The target is translation initiation factor 1A from Nanoarchaeales.

Target sequence: MKLKIVTVKIGDERVELAIPEEDEVIGIVEQALGWAHYRVKCFDGVERICRVPRPRRWTKDKFRFNVAEGNYVLVKPWPNSKDKGDIIYKYDRKQVEALKKLGYLEEEF

Starting minibinder sequence: VNKYYYQLRNFKRRLRSRGDIKEMEFDPEFLAEVEELIAEAQAAGDDEAGLREVKRRKRRFMRRYRKAVIEYFQKQLQQ

A model of the two together, with the target as the first chain:
Amino acid sequence: MKLKIVTVKIGDERVELAIPEEDEVIGIVEQALGWAHYRVKCFDGVERICRVPRPRRWTKDKFRFNVAEGNYVLVKPWPNSKDKGDIIYKYDRKQVEALKKLGYLEEEF
Amino acid sequence: VNKYYYQLRNFKRRLRSRGDIKEMEFDPEFLAEVEELIAEAQAAGDDEAGLREVKRRKRRFMRRYRKAVIEYFQKQLQQ
Repeated sequence: MKLKIVTVKIGDERVELAIPEEDEVIGIVEQALGWAHYRVKCFDGVERICRVPRPRRWTKDKFRFNVAEGNYVLVKPWPNSKDKGDIIYKYDRKQVEALKKLGYLEEEF
Repeated sequence: VNKYYYQLRNFKRRLRSRGDIKEMEFDPEFLAEVEELIAEAQAAGDDEAGLREVKRRKRRFMRRYRKAVIEYFQKQLQQ
């Protein structure tokens, strides 16, 4: 699974972040359900049960997400189950501010 | 009124206050389009077909906005 990564300079800060592809949606984690499953309110208006895929231990990719309630995440919905998906990226505070300026947080609620 | 009306009104307000992307990046036609979308959202009220159309147009407009601001902030890397 490939992320679309952009790097932008906002003010004096260089920010690198994933932005959604057509089959991806941003959401906010509402509740941890255990077993790396989370209820996520996605910005397309759909509430999904999402999982954090098991990270590969031998790769240098740091996909060990400490996902918590209130985190902004990028979700890839499952093709045949619109109410389920995978959490494929977690945003930190600086990245969330960038999402706001780039207009990715204007579509919720 | 409906949620798209409030979303677009809030977007317009923030657009005017967003620091380094404030009005210097957007021509009058872009701003006029925001006003048209707000008017269409208000006119749609709770009409299901109207709301679907407003949603479609808002989504298309926001894609254009996001492309423009990403390009703007990518150019800032060249300072």

All structures here are modeled, and every effect on binding is a prediction rather than a measurement.

## Step 1: Gln76 and Leu77

Changing binder Gln76 to Glu and Leu77 to Gln is expected to reduce affinity sharply, so the starting design remains the template, the best design so far. Glu76 forms a salt bridge with target Lys9, but Gln77 only grazes a strand where leucine lay against target Thr7, Val8, Lys9 and Arg14. The pose shifts, suggesting that the new charge pair cannot replace the original packing.

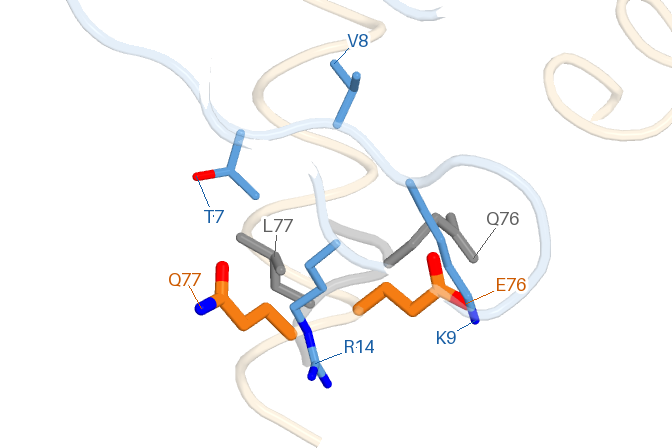
Leu77 to Gln and Gln76 to Glu beside target Thr7, Val8, Lys9 and Arg14, with old side chains gray, new ones orange and target residues blue. Each close-up shows one of several predicted models, with close polar atoms joined by dashes; the text goes by what most predictions agree on, which may be fewer bonds.

## Step 2: Phe30 and Phe73

Phe30 to Ile with Phe73 to Tyr leaves predicted affinity about the same, and neither is kept. Position 30 makes no lasting target contact. Tyr73 preserves phenylalanine's contacts with target Val8, Ile10 and Leu102 and its backbone hydrogen bond to Lys9, while also reaching Lys101.

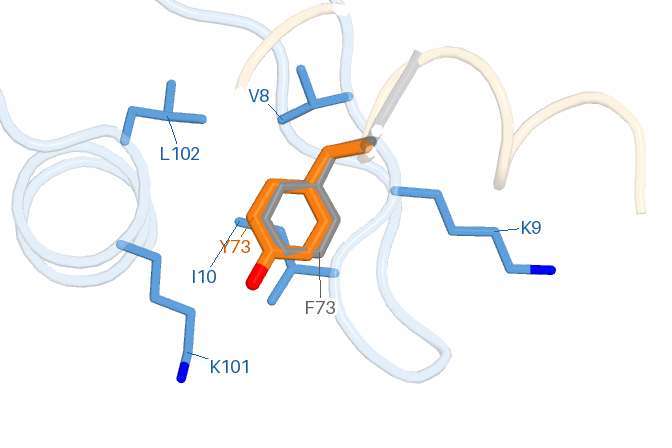
Phe73 to Tyr among target Val8, Lys9, Ile10, Lys101 and Leu102.

## Step 3: Phe73 and Leu77

Phe73 to Arg and Leu77 to Val are expected to have little effect on affinity, and the template stands. The binder adopts a different pose in which neither position steadily touches the target. The contacts do not explain why losing this much nonpolar packing is tolerated.

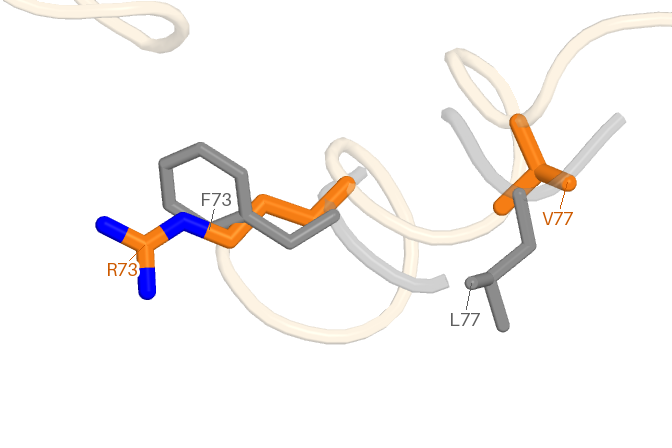
Phe73 to Arg and Leu77 to Val, with the template superposed on the new pose.

## Step 4: Ile70 and Phe73

With Ile70 to Leu and Phe73 to Thr, predicted affinity is essentially unchanged, so the pair is set aside. Position 70 trades target Leu102 and Tyr104 for Val6. The smaller Thr73 loses target Ile10 and Leu102 but retains Val8 and the backbone bond to Lys9, which evidently needs no aromatic ring.

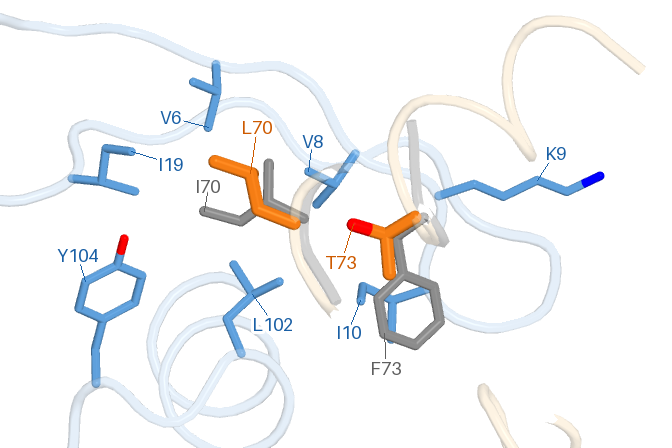
Phe73 to Thr and Ile70 to Leu near target Val6, Val8, Lys9, Ile10, Leu102 and Tyr104.

## Step 5: Arg18, Arg66 and Leu77

Together, Arg18 to Met, Arg66 to Tyr and Leu77 to Asn are expected to reduce affinity greatly and are discarded. In the template, Arg18 bonds to the target's Lys101 backbone and pairs with Glu106, Arg66 rests on target Gly103 and Tyr104, and Leu77 covers the strand. The variant cannot be placed reliably, leaving the decisive loss unknown.

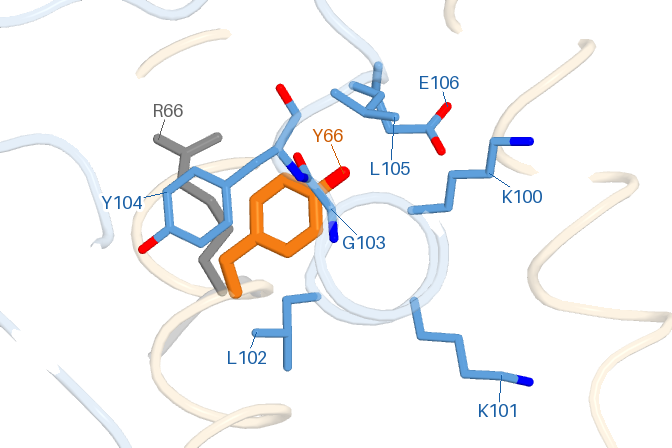
Arg66 to Tyr, overlaid on the template pose, beside target residues Lys100 through Glu106.

## Step 6: Phe11 and Gln76

Phe11 to Lys plus Gln76 to Glu brings a large drop in predicted affinity and is not retained. Phe11 lay against target Glu106, whereas Lys11 finds no stable partner despite its complementary charge. Binder Met62 also loses that glutamate, while Glu76 still touches target Lys9. Looser packing around Glu106 may contribute, although Glu76 is shared with step 1.

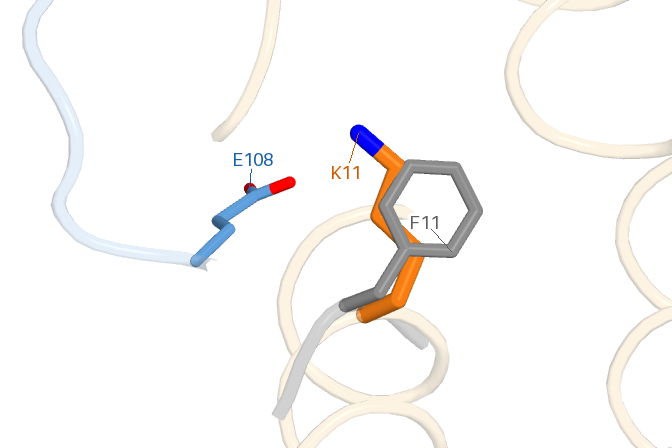
Phe11 to Lys near target Glu108, with the template superposed on the new pose.

## Step 7: Arg66, Phe73 and Leu77

Arg66 to Ala, Phe73 to Ile and Leu77 to Ile are expected to reduce affinity severely, leaving the template in place. No dependable pose emerges. Alanine lacks the long side chain that reached target Gly103 and Tyr104, and the branched isoleucines may fit poorly around target Val8, but these effects cannot be separated.

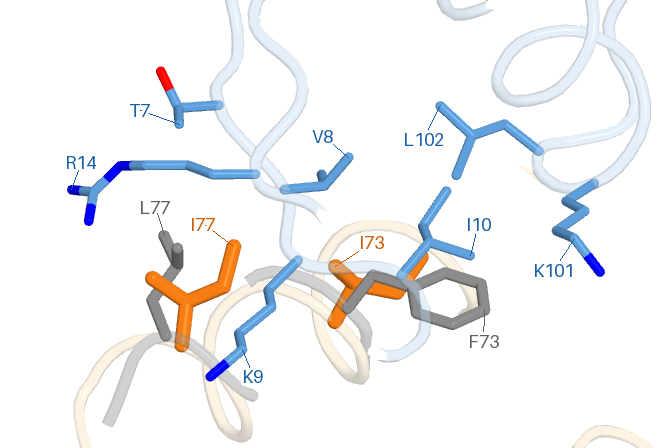
Phe73 to Ile and Leu77 to Ile, overlaid on the template pose, near target Thr7 through Ile10, Arg14 and Leu102.

## Step 8: Gln7 and Ile70

After Gln7 to Glu and Ile70 to Arg, predicted affinity falls steeply, and both are dropped. Gln7 hydrogen-bonded to the backbone of target Phe109, and Ile70 sat against target Leu102 and Tyr104. Charged groups plausibly suit these sites poorly, though the variant's placement is too uncertain to confirm this.

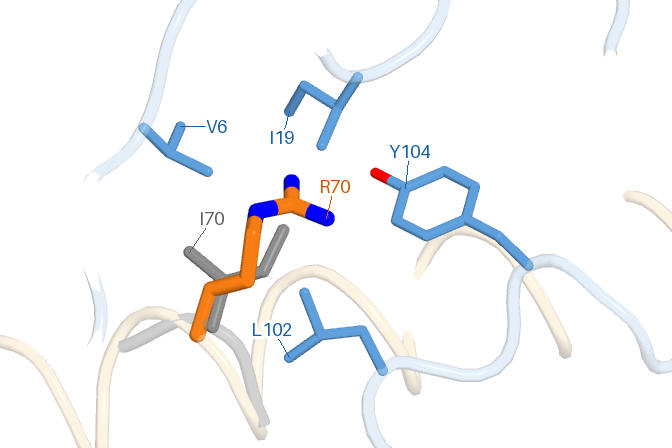
Ile70 to Arg, overlaid on the template pose, near target Val6, Ile19, Leu102 and Tyr104.

## Step 9: Gln7 and Arg59

Gln7 to Val with Arg59 to Lys is expected to leave affinity much as it is, and the template is unchanged. Val7 replaces the hydrogen bond with packing against target Glu107 and Phe109, and binder Tyr4, Leu8 and Lys55 also meet Phe109. These contacts may offset the lost bond. Position 59 has no steady partner.

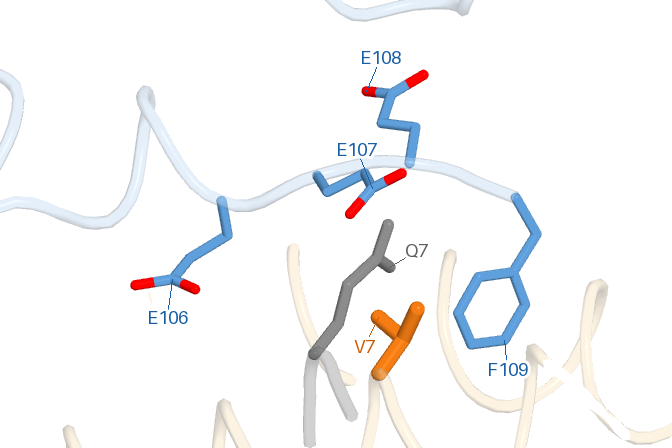
Gln7 to Val beside target Glu106, Glu107, Glu108 and Phe109.

## Step 10: Phe11, Ile70 and Phe73

The combination of Phe11 to Glu, Ile70 to Leu and Phe73 to Leu is expected to reduce affinity and is not adopted. Glu11 puts a negative charge near target Glu106, probably replacing packing with repulsion. Leu70 exchanges target Tyr104 for Val6, and Leu73 loses target Ile10 and the backbone bond to Lys9, so the cost may be shared.

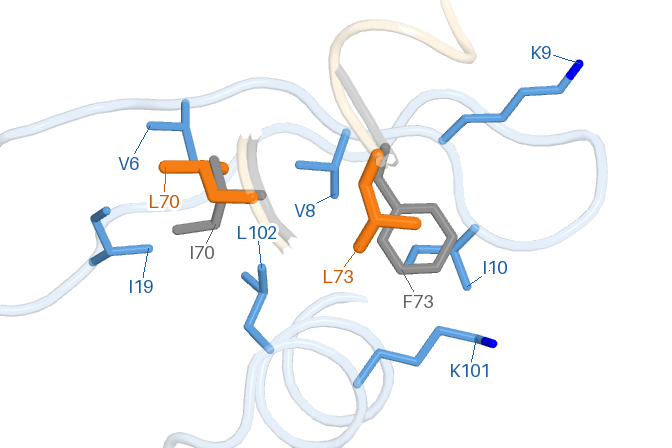
Phe73 to Leu and Ile70 to Leu near target Val6, Val8, Lys9, Ile10 and Leu102.

## Step 11: Val1 and Phe73

Val1 to Gln and Phe73 to Tyr are expected to enhance affinity, and this variant becomes the template. Tyr73 keeps the earlier ring's contacts and adds packing against target Lys9. Binder Tyr4 gains target Phe109, while Arg18 loses its bond to target Lys101. Position 1 makes no lasting contact, yet Tyr73 brought no gain alongside Ile30 in step 2, so neither substitution earns sole credit.

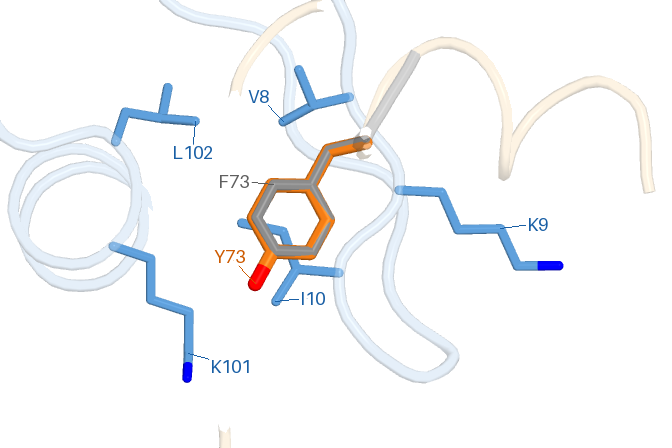
Phe73 to Tyr beside target Val8, Lys9, Ile10, Lys101 and Leu102.

## Step 12: Ser17, Phe30 and Met62

Adding Ser17 to Ala, Phe30 to Ile and Met62 to Leu is expected to enhance affinity, and all three enter the template. Only Leu62 steadily touches the target, lying against Glu106 as methionine did. The benefit may be indirect: binder Arg18 and Tyr65 regain hydrogen bonds to the target's Lys101 backbone, and Asp20 reaches target Ile10, although binder Gln7, Arg66 and Ile70 give up some contact.

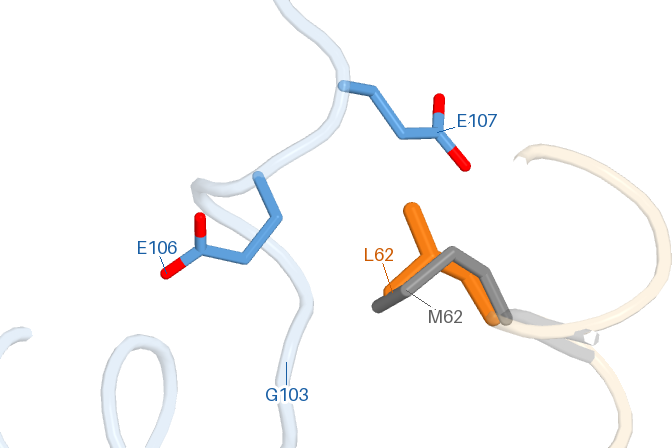
Met62 to Leu near target Gly103, Glu106 and Glu107.

## Step 13: Asp27, Glu48 and Tyr65

Asp27 to Ala, Glu48 to Pro and Tyr65 to Phe make little difference to predicted affinity and are not carried forward. Lacking the hydroxyl, Phe65 loses the bond to target Lys101; it also leaves Leu102 but keeps Gly103. Binder Asp20 loses its salt bridge to Lys101. Positions 27 and 48 lie outside the interface, so the contacts do not reveal whether they compensate.

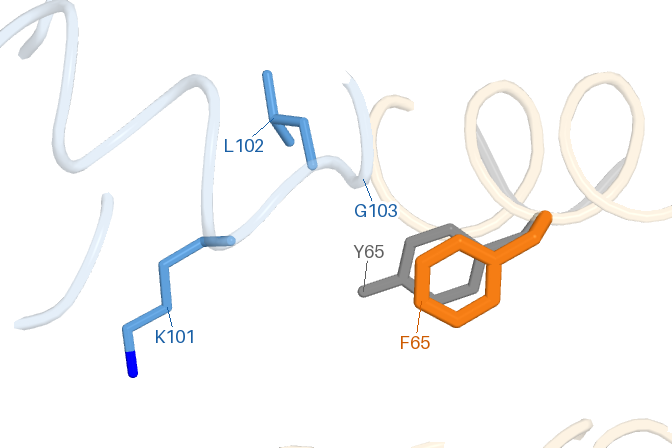
Tyr65 to Phe beside target Lys101, Leu102 and Gly103.

## Step 14: Gly50, Arg64 and Tyr65

Gly50 to Ala, Arg64 to Phe and Tyr65 to Phe are expected to reduce affinity, so the template holds. As in step 13, Phe65 and Asp20 lose their polar links to target Lys101, and binder Arg18 sits near that like charge. Positions 50 and 64 have no steady target partners, and the contacts leave the different outcome unexplained.

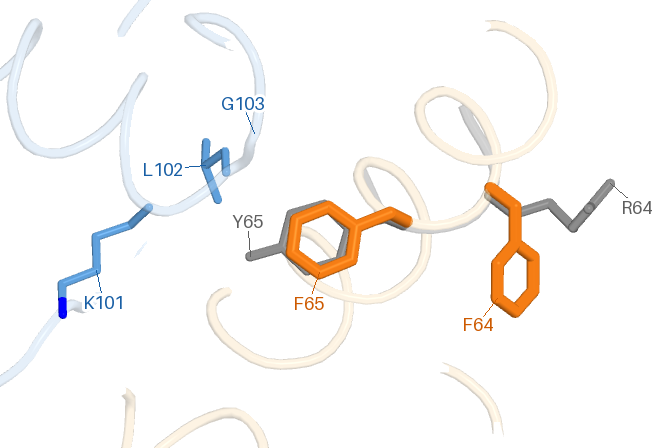
Tyr65 to Phe and Arg64 to Phe with target Lys101, Leu102 and Gly103.

## Step 15: Ile21, Lys58 and Tyr65

With Ile21 to Phe, Lys58 to Trp and Tyr65 to Phe, affinity is expected to fall, and the variant is dropped. Phe21 newly meets target Lys101 and Gly103. Where lysine only brushed the target, Trp58 bonds to its Glu107 backbone and lies against Glu108 and Phe109. These gains apparently fail to offset losses that include the Lys101 hydrogen bonds from binder Arg18 and Tyr65.

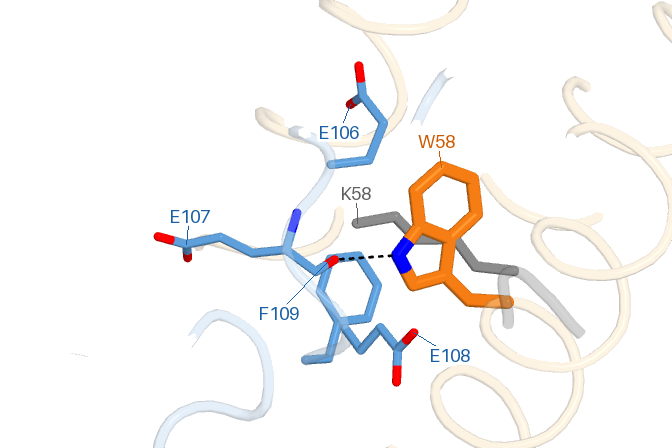
Lys58 to Trp beside target Glu106 through Phe109.

## Step 16: Arg18 and Asp20

Arg18 to Lys and Asp20 to Glu are expected to reduce affinity strongly, and neither is kept. Both loop substitutions conserve charge, yet Lys18 loses hold of target Lys101 and Glu20 merely skims it, without the salt bridge. Binder Tyr65 also loses its bond there. Side-chain length and hydrogen-bonding geometry therefore seem to matter beyond charge.

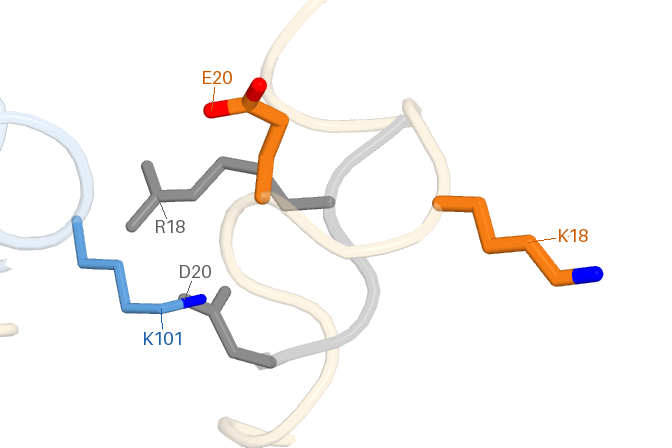
Asp20 to Glu and Arg18 to Lys near target Lys101, with the template superposed on the new pose.

## Step 17: Ile21 and Tyr65

Pairing Ile21 to Phe with Tyr65 to Phe gives a large predicted loss of affinity, and the template stays. Phe21 reaches target Lys101 and Gly103, while Phe65 disengages and binder Arg18 loses Lys101, perhaps displaced by the new ring. Step 15 differs only by Trp58 and fares less badly, suggesting that tryptophan helps in this background.

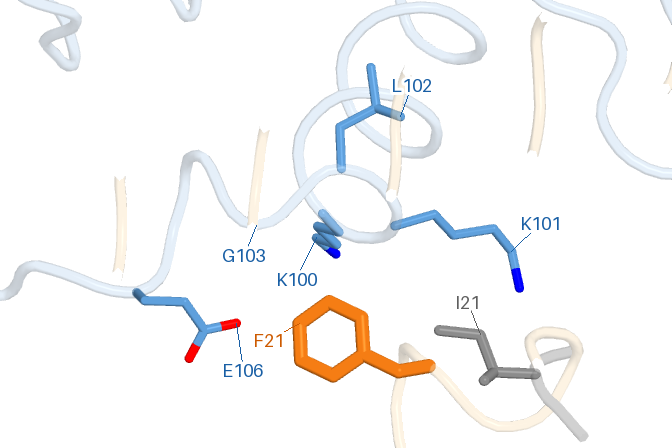
Ile21 to Phe near target Lys100 through Gly103 and Glu106, with the template superposed on the new pose.

## Step 18: Arg66 and Tyr73

Arg66 to Phe and Tyr73 to Ile are expected to reduce affinity drastically and are discarded. The variant has no reliable pose. Phenylalanine cannot reproduce arginine's hydrogen bond to target Gly103 or its salt bridge with Glu107, and isoleucine lacks the ring that spanned target Val8, Lys9, Ile10 and Leu102. Either loss could contribute.

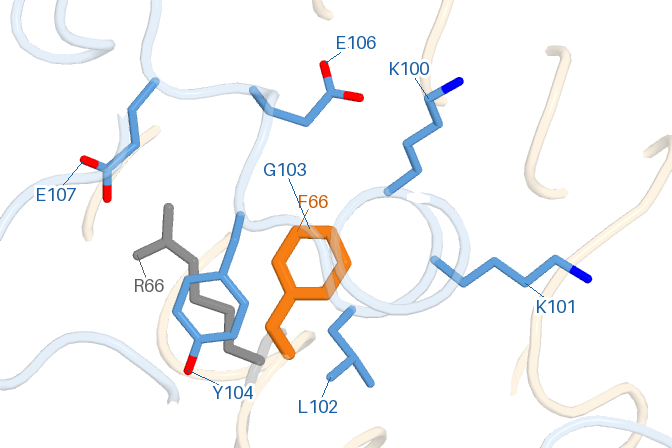
Arg66 to Phe, overlaid on the template pose, near target Gly103, Tyr104, Glu106 and Glu107.

## Step 19: Asp20, Ile70 and Tyr73

Asp20 to Asn, Ile70 to Thr and Tyr73 to Ala lower predicted affinity and are not adopted. Neutral Asn20 still touches target Ile10 and Lys101 but forms no salt bridge. Thr70 only grazes target Leu102, and Ala73 keeps just target Val8 and the backbone bond to Lys9. Lost charge pairing and thinner nonpolar cover are both plausible causes.

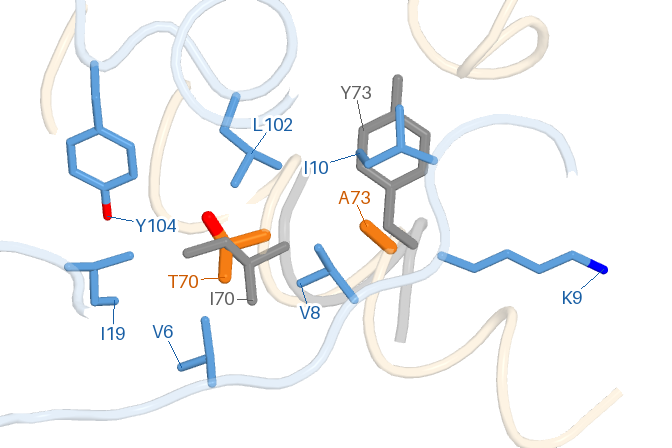
Tyr73 to Ala and Ile70 to Thr near target Val6, Val8, Lys9, Ile10, Leu102 and Tyr104.

## Final design and target preferences

The best design is the template from step 12, carrying Val1 to Gln, Ser17 to Ala, Phe30 to Ile, Met62 to Leu and Phe73 to Tyr. Together these are expected to enhance affinity greatly over the start.

Final sequence: QNKYYYQLRNFKRRLRARGDIKEMEFDPEILAEVEELIAEAQAAGDDEAGLREVKRRKRRFLRRYRKAVIEYYQKQLQQ

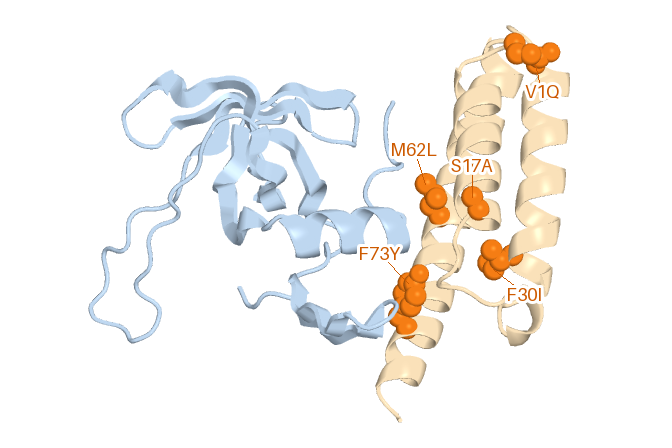
The final complex, with the target pale blue, the binder pale orange and side chains that differ from the start as orange spheres.

The predictions favor a binder whose third helix covers the target's strand around Val8 and the neighboring Leu102, using nonpolar Val69, Ile70 and Leu77 and an aromatic Tyr73 that also pairs its backbone with target Lys9. Around target Lys101, they favor the specific polar groups of binder Arg18, Asp20 and Tyr65. Along the target's terminal loop, they favor nonpolar packing from binder Tyr4, Phe11 and Leu62, with Arg14 and Arg66 answering target Glu106 and Glu107.

The predictions disfavor charge at binder positions 11 and 70, glutamate at 76, polar amides at 77, phenylalanine at both 21 and 65, and even conservative replacement of Arg18 and Asp20 together. Every variant lacking Arg66 also lacks a reliable pose. Because the substitutions come in groups, these preferences are less certain for any single position than for the combinations tried.